User: How does an antibody grip a surface where small, greasy helix residues lie beside polar loops, so that covering one risks stripping water from the other? The target is an ESX-1 secretion-associated protein from Actinomycetes.

Target sequence: MSLTLTDQDKSTLRTAAYGAVSLLAAATDSPHRVATQGSIALASATGPIGHVLAAKSGDINLYGKTVAELADQVLPALTASVALLGPDADDFRTTIQVAIEAATQGQDSPVLAEMSRKITAALS

Starting antibody Fv, heavy and light chains: VH: QVQLQESGGDLVKPGGSLRLSCAASGFTLSSYTMNWVRQAPGKGLEWLSSIWAGDGITNYADSVKGRFTISRDNAKNSLYLQMNSLRAEDTAVYYCARLELLGSITGDDVYWGQGTLVTVSS VL: QSALTQPPSASGSPGQSVTISCTGTSSDVVDMNYVSWYQQHPGKAPKLMIYEVSKRPSGVPDRFSGSKSGNTASLTVSGLQAEDEADYFCSSDIFYVVVVFGGGTKLTVL

Structure prediction before any mutation:
């Protein structure tokens, strides 16, 4: 990969990725498990974009006092991340999809399924 | 001034039910995520449930899911915990709390009530 | 089982410093930037002493300080006084949804 990412670009990518895990956790009765498994998957990610998401940083900027406000921040951030990465976006999409699968494993909830769909759509 | 005041703690038999209340003053309760946290005698703090600001989405710890229900009444500015199928291990002091610190500049956004004791014993 | 591990006890003499640790996993959901510390005297509600690792709320004396290294947060109480004898809990304030408390550390002032 020859893509050059600024510090702000990396913050945008991390905020979008960990924000997606937060939205999934909000959509379930078992938020501790979802947040833990999703974050482990992001922290274990490999590849050029995976290493950006797994890197220790203090630059995640999540806000919002309601789930709707959090979604209004995160879903556009996912779409912006895809646009920013251009041809390299598939690595980001795959990494997020792996995290969604890890976070939702063993759970079957209509609310969680709908949130997963919204995240997946924002990645398109 | 922000205040949280729990009530409704009592002695109940196993299998019984109890409803805890938390009256909030000094802020609009529905504007903040609110929590129930318990502490068994001589033990640590255990988060039980949250109800989100605005949209009122609820979350539960595995230990109480299916037995406890968090709710709020915005007209009364009050938070509730309905506890069913009580067990001896539910014996604890129950706190309502506003624990939201993200974006806080001063750290003055954390508030706990005084706690209300629930004892589950035959 | 808590995702945050604390020693069950700590002790020090008046005037000394004591450090209490709070360890998560390196793959924990919280990158440890959101750790809070609570002090609790018997029969009282918890009191926030530190938030976001190292920030002090208004009215908390600066002899209470927080730090982190890797996946371990630390609370340091310097200049120990008798009233510092209490239980201390770390908490992860992560992403609005997951609230986790450590098991607590009983601090004894000798």
């Amino acid at each position: 990969m020859s893509l050059t990412l600024t510090d702000q670009d990396k913050s945008t990518l991390r905020t979008a990725a960990y924000g997606a895990v937060s939205l999934l956790a909000a959509a379930t009765d078992s938020p501790h498990r979802v947040a833990t498994q999703g974050s482990i998957a992001l922290a274990s990610a490999t590849g050029p974009i995976g290493h950006v998401l797994a890197a220790k940083s203090g630059d995640i900027n999540l806000y919002g006092k309601t789930v709707a406000e959090l979604a209004d921040q995160v879903l556009p951030a996912l779409t912006a991340s895809v646009a920013l990465l251009g041809p390299d976006a598939d690595d980001f999409r795959t990494t997020i999809q792996v995290a969604i699968e890890a976070a939702t494993q063993g759970q079957d909830s209509p609310v969680l399924a709908e949130m997963s769909r919204k995240i997946t759509a924002a990645l398109s | 001034q922000v205040q949280l005041q729990e009530s409704g703690g009592d002695l109940v038999k196993p299998g019984g039910s109890l409803r805890l209340s938390c009256a909030a003053s000094g802020f609009t309760l529905s504007s903040y995520t609110m929590n129930w946290v318990r502490q068994a005698p001589g033990k640590g703090l255990e988060w039980l449930s949250s109800i989100w600001a605005g949209d009122g989405i609820t979350n539960y710890a595995d230990s109480v899911k299916g037995r406890f229900t968090i709710s709020r009444d915005n007209a009364k500015n009050s938070l509730y915990l309905q506890m069913n199928s009580l067990r001896a291990e539910d014996t604890a002091v129950y706190y309502c709390a506003r624990l939201e610190l993200l974006g806080s500049i001063t750290g003055d956004d954390v508030y706990w009530g005084q706690g209300t004791l629930v004892t589950v014993s035959s | 089982q808590s995702a945050l591990t604390q020693p069950p006890s700590a002790s020090g003499s008046p005037g000394q410093s004591v450090t209490i640790s709070c360890t998560g996993t390196s793959s924990d959901v919280v990158d440890m930037n959101y750790v809070s510390w609570y002090q609790q005297h018997p029969g009282k509600a918890p009191k926030l002493m530190i938030y976001e690792v190292s920030k002090r709320p208004s009215g908390v004396p600066d002899r209470f300080s927080g730090s982190k290294s890797g996946n371990t947060a630390s609370l340091t109480v310097s200049g120990l006084q008798a009233e510092d004898e209490a239980d201390y809990f770390c908490s992860s304030d992560i992403f609005y949804v997951v609230v986790v408390f450590g098991g607590g550390t009983k601090l004894t002032v000798l």

Expert: It has to pair nonpolar surfaces while supplying partners for the polar groups it buries. Every structure and outcome here is a computed prediction, with no assay behind it. Numbering runs sequentially along each chain, and each design is compared with the template, the best so far.

User: Does serine in place of heavy-chain Gly54 compromise recognition of the target?

Expert: Yes, predicted recognition suffers. This CDR-H2 glycine only grazes target Thr66, and the mutant has no reliable pose. The loop may need glycine's backbone freedom.

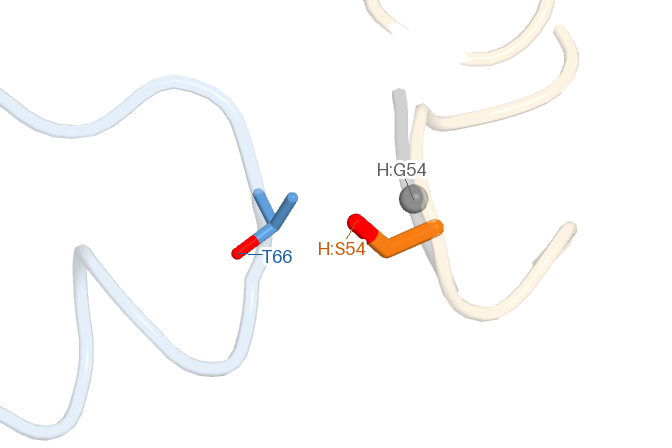
Serine in place of heavy-chain Gly54, overlaid on the template's pose near target Thr66, with the old residue gray, the new orange and the target blue. Here and below, any dashes link polar atoms that lie close in one sampled model; the discussion ignores those that don't recur across predictions.

User: If we swap in lysine for light-chain Phe95, does the binder hold on any differently?

Expert: Yes, it is predicted to lose hold. The CDR-L3 phenylalanine rests against target Tyr18 and Ser22, while the lysine design cannot be placed with confidence. A long, charged side chain may be unwelcome beside these uncharged residues.

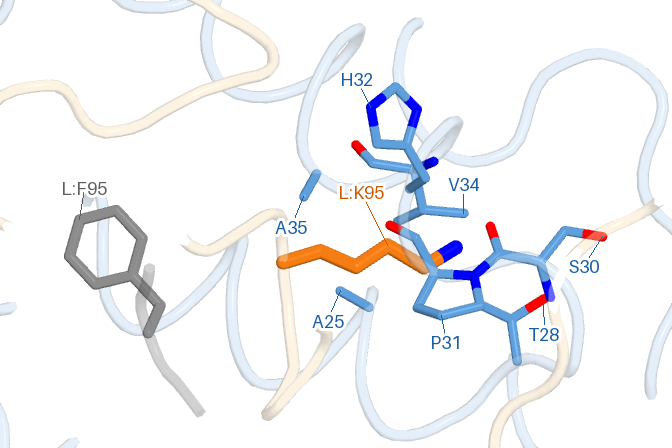
Lysine in place of light-chain Phe95, overlaid on the template's pose near target Ala25, Pro31, His32 and Ala35.

User: Is the design with valine in place of heavy-chain Asn59 predicted to bind weaker or stronger?

Expert: Weaker, the prediction suggests. This CDR-H2 asparagine hydrogen-bonds to the backbone of target Thr28 and lies against Pro31. No dependable pose emerges with valine, whose branched, nonpolar side chain probably suits that exposed backbone poorly.

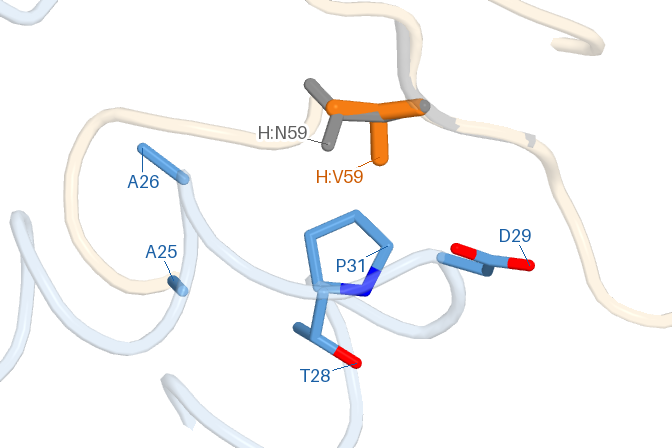
Valine in place of heavy-chain Asn59, overlaid on the template's pose near target Thr28, Asp29 and Pro31.

User: Say whether proline in place of light-chain Val29 raises predicted binding.

Expert: It does, by a large predicted margin, and this becomes the template. Valine in CDR-L1 hardly reaches target Thr36 and Ser39, whereas proline settles against Thr36 and Ile40. Light-chain Asp28 gains a hydrogen bond to target His32 and heavy-chain Trp52 picks up target Lys65, though CDR-L3 sheds some packing. Proline plausibly stiffens the loop in a shape that fits the helix.

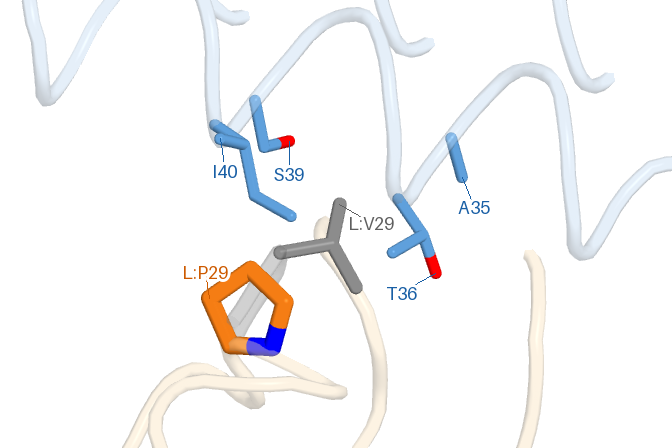
Proline in place of light-chain Val29, with target Ala35, Thr36, Ser39 and Ile40.

User: Is lysine in place of heavy-chain Asn59 deleterious to binding?

Expert: Yes, it is modelled as deleterious. Lysine keeps the hydrogen bonds that asparagine now makes to the backbone of target Ala26 and Thr28, and even adds packing. However, heavy-chain Ala53 loses its backbone bond to target Lys65, and heavy-chain Tyr60 its packing against target Asp29. The longer side chain seems to unsettle its neighbours, so asparagine stays.

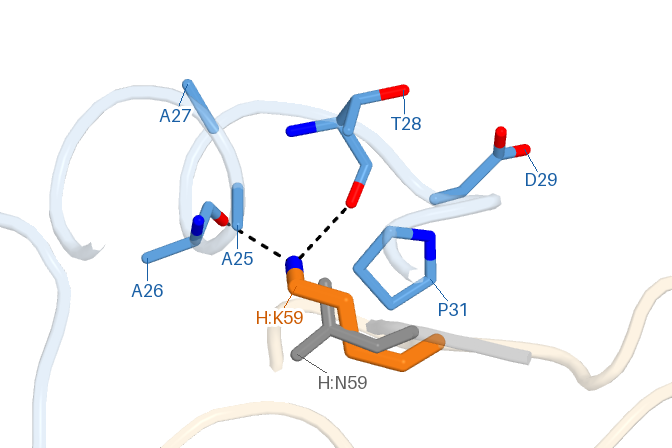
Lysine in place of heavy-chain Asn59, with target Ala26, Thr28, Asp29 and Pro31.

User: Does valine in place of light-chain Tyr96 compromise recognition?

Expert: Yes, computed recognition declines. This CDR-L3 tyrosine spans target Leu62, Tyr63 and Leu70 and hydrogen-bonds to the Gly64 backbone. Valine retains only Leu62, and some CDR-L1 contacts go too. It apparently lacks both the reach and the polar tip this spot takes.

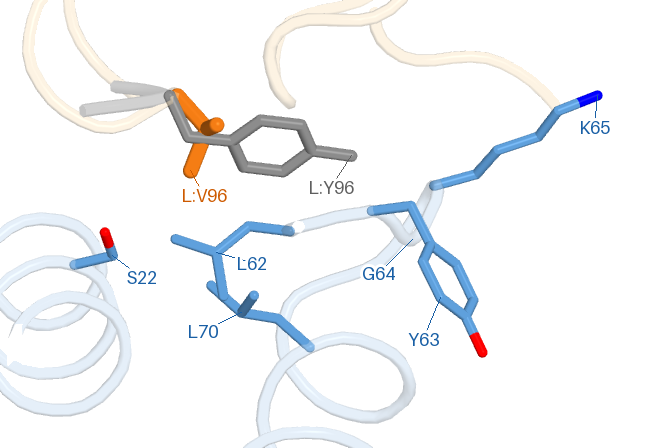
Valine in place of light-chain Tyr96, with target Leu62, Tyr63, Gly64 and Leu70.

User: With glutamate in place of heavy-chain Leu102, does the grip change?

Expert: Yes, the predicted grip is far poorer. The CDR-H3 leucine just brushes target Leu62 in the template, and the glutamate design finds no trustworthy pose. Losing so light a contact hardly explains this, but bringing a charge beside a hydrophobic residue might.

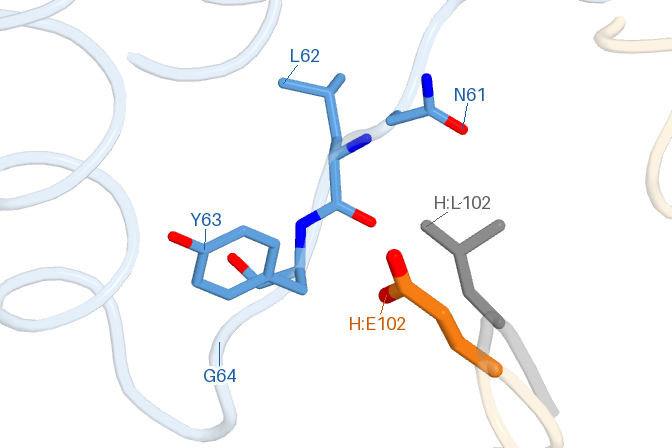
Glutamate in place of heavy-chain Leu102, overlaid on the template's pose near target Asn61, Leu62, Tyr63 and Gly64.

User: Would the design with phenylalanine in place of heavy-chain Trp52 be expected to bind weaker or stronger?

Expert: It is expected to be much weaker. The CDR-H2 tryptophan covers target Ala26, Lys65, Thr66 and Val67, linking a helix to the neighbouring loop region. With phenylalanine the model settles on no clear pose, perhaps because the smaller ring cannot bridge them.

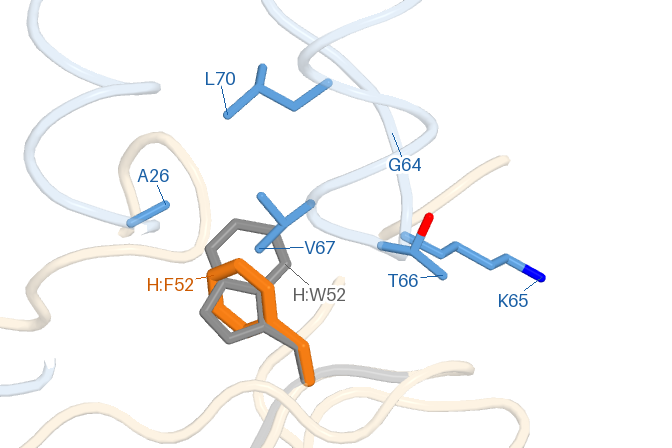
Phenylalanine in place of heavy-chain Trp52, overlaid on the template's pose near target Ala26, Lys65, Thr66 and Val67.

User: Say whether tyrosine in place of heavy-chain Trp52 raises computed binding.

Expert: It doesn't; predicted binding drops sharply, and the pose is again uncertain. A hydroxyl fails to rescue the smaller ring, which suggests that the breadth and shape of tryptophan's indole matter.

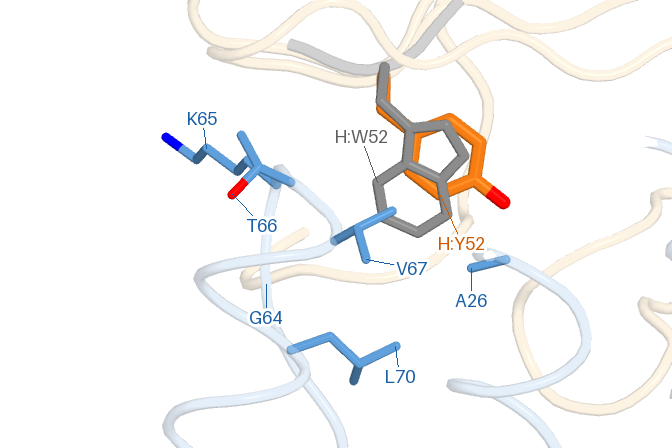
Tyrosine in place of heavy-chain Trp52, with target Ala26, Lys65, Thr66 and Val67.

User: Is valine in place of heavy-chain Thr33 deleterious?

Expert: No, it is predicted to be highly advantageous, and the template takes it on. The CDR-H1 threonine hydrogen-bonds to the backbone of target Lys65; valine, nearly the same shape, packs against that residue instead. Lysine has a long hydrocarbon stem, and nonpolar contact there may be worth more than a hydrogen bond that competes with water.

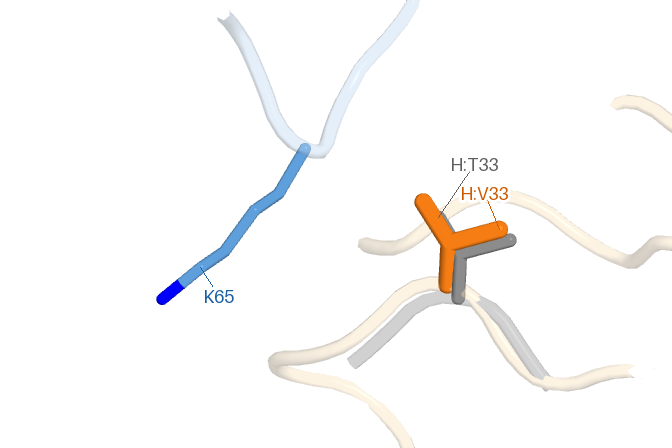
Valine in place of heavy-chain Thr33, with target Lys65.

User: Does tyrosine in place of light-chain Phe95 compromise recognition?

Expert: No, predicted recognition is essentially unaffected. Tyrosine preserves phenylalanine's current packing against target Tyr18 and Ser39 and its backbone bond to Ser22. It adds a hydrogen bond to target Lys56, and CDR-L1 gains contacts nearby. These bring no clear benefit, so the template stands.

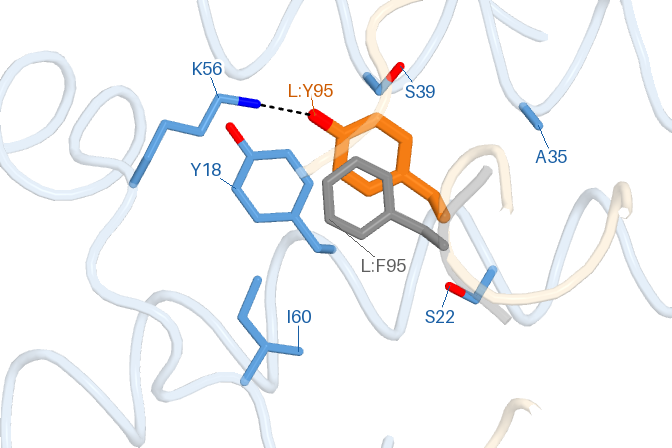
Tyrosine in place of light-chain Phe95, with target Tyr18, Ser22, Ser39 and Lys56.

User: If we put aspartate in place of heavy-chain Ser31, does the binder hold on differently?

Expert: Not really; the computed hold is much as before. Both residues sit in CDR-H1 at the fringe of target Lys65, and no salt bridge forms. Heavy-chain Leu102 gains contact with target Tyr63, but the mutation is not kept.

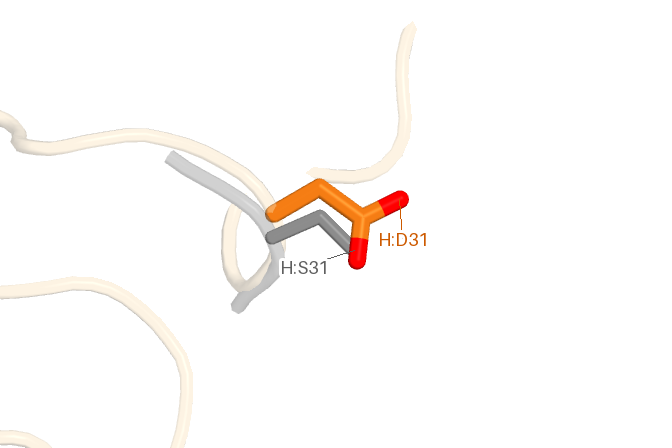
Aspartate in place of heavy-chain Ser31, with no target residue near enough to draw.

User: With glutamate in place of heavy-chain Val33, is the antibody predicted to bind weaker or stronger?

Expert: Far weaker, by prediction. Valine packs against target Lys65, and although glutamate might seem a natural partner for lysine, it yields no convincing pose. Taken with threonine, this suggests a position suited to something compact and nonpolar.

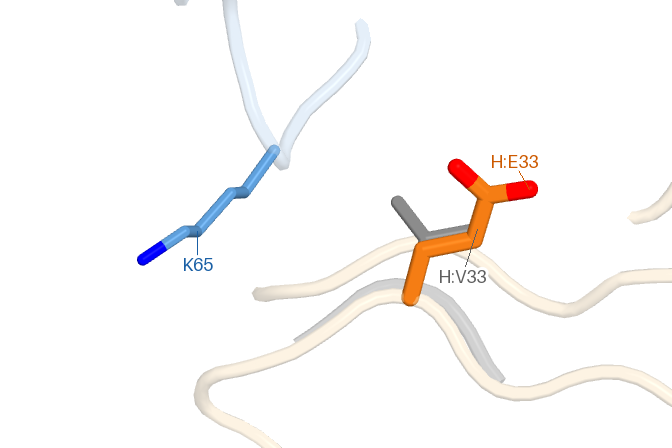
Glutamate in place of heavy-chain Val33, overlaid on the template's pose near target Lys65.

User: Say whether serine in place of light-chain Phe95 raises modelled binding.

Expert: It does in the model, giving a new template. Serine gives up the ring's contact with target Tyr18 but keeps the backbone bond to Ser22. It nestles against target Ala35 and hydrogen-bonds to that residue's backbone and to Ser39. Light-chain Pro29 also reaches target Ser39, while light-chain Val97 leaves target Ser22. A short polar group appears to fit this helix better than either aromatic ring or lysine.

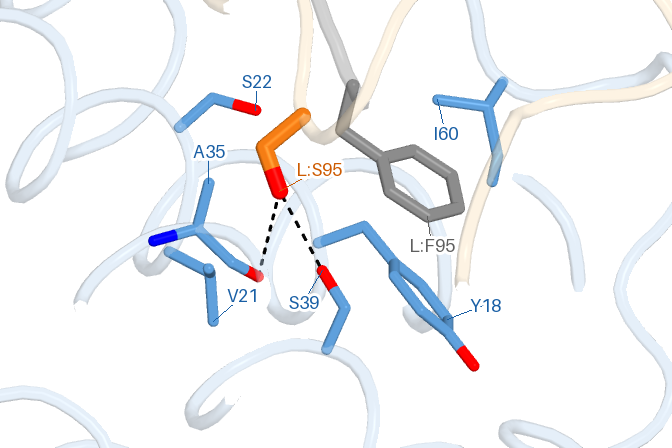
Serine in place of light-chain Phe95, with target Tyr18, Ser22, Ala35 and Ser39.

User: Is threonine in place of light-chain Val98 deleterious?

Expert: Yes, severely so in the prediction. The CDR-L3 valine lies against target Pro31 and His32, and threonine keeps only His32. Light-chain Tyr96 also loses target Leu70, and new contacts from light-chain Tyr34 to target Gly58 do not compensate. A hydroxyl is probably a poor substitute for a methyl beside the proline ring.

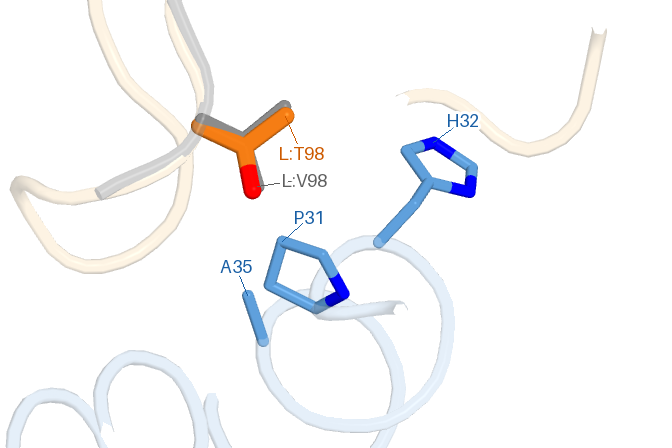
Threonine in place of light-chain Val98, with target Pro31, His32 and Ala35.

User: Which design comes out best overall?

Expert: The one combining proline in place of light-chain Val29, valine in place of heavy-chain Thr33 and serine in place of light-chain Phe95. It is predicted to bind far better than the start, with a confidently modelled interface.

Its sequence: VH: QVQLQESGGDLVKPGGSLRLSCAASGFTLSSYVMNWVRQAPGKGLEWLSSIWAGDGITNYADSVKGRFTISRDNAKNSLYLQMNSLRAEDTAVYYCARLELLGSITGDDVYWGQGTLVTVSS VL: QSALTQPPSASGSPGQSVTISCTGTSSDPVDMNYVSWYQQHPGKAPKLMIYEVSKRPSGVPDRFSGSKSGNTASLTVSGLQAEDEADYFCSSDISYVVVVFGGGTKLTVL

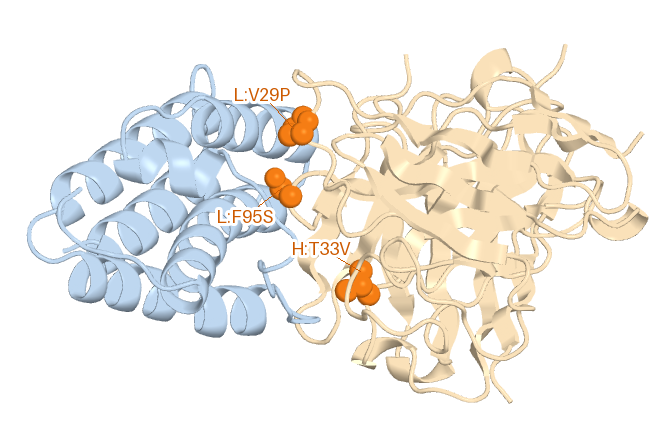
The whole final complex, with the target pale blue, the binder pale orange and the changed side chains as orange spheres.

User: What does this target want from a binder?

Expert: On the heavy chain, the predictions favor broad Trp52 across target Ala26 and Lys65 to Val67, compact Val33 against target Lys65, and Asn59 bonding to the target backbone at Ala26 and Thr28. Gly54 and Leu102 are worth retaining despite their sparse contacts.

On the light chain, they favor rigid Pro29 and small, polar Ser95 along the helix bearing target Ala35 to Ser39, long aromatic Tyr96 reaching target Leu62 and Leu70, and nonpolar Val98 against target Pro31.

They argue against shrinking Trp52 or Tyr96, placing glutamate at heavy-chain 33 or 102, and placing lysine at heavy-chain 59 or light-chain 95. An extra hydrogen bond or a nearby opposite charge does not by itself improve predicted binding; the side chain also has to suit the size and polarity of the patch it meets.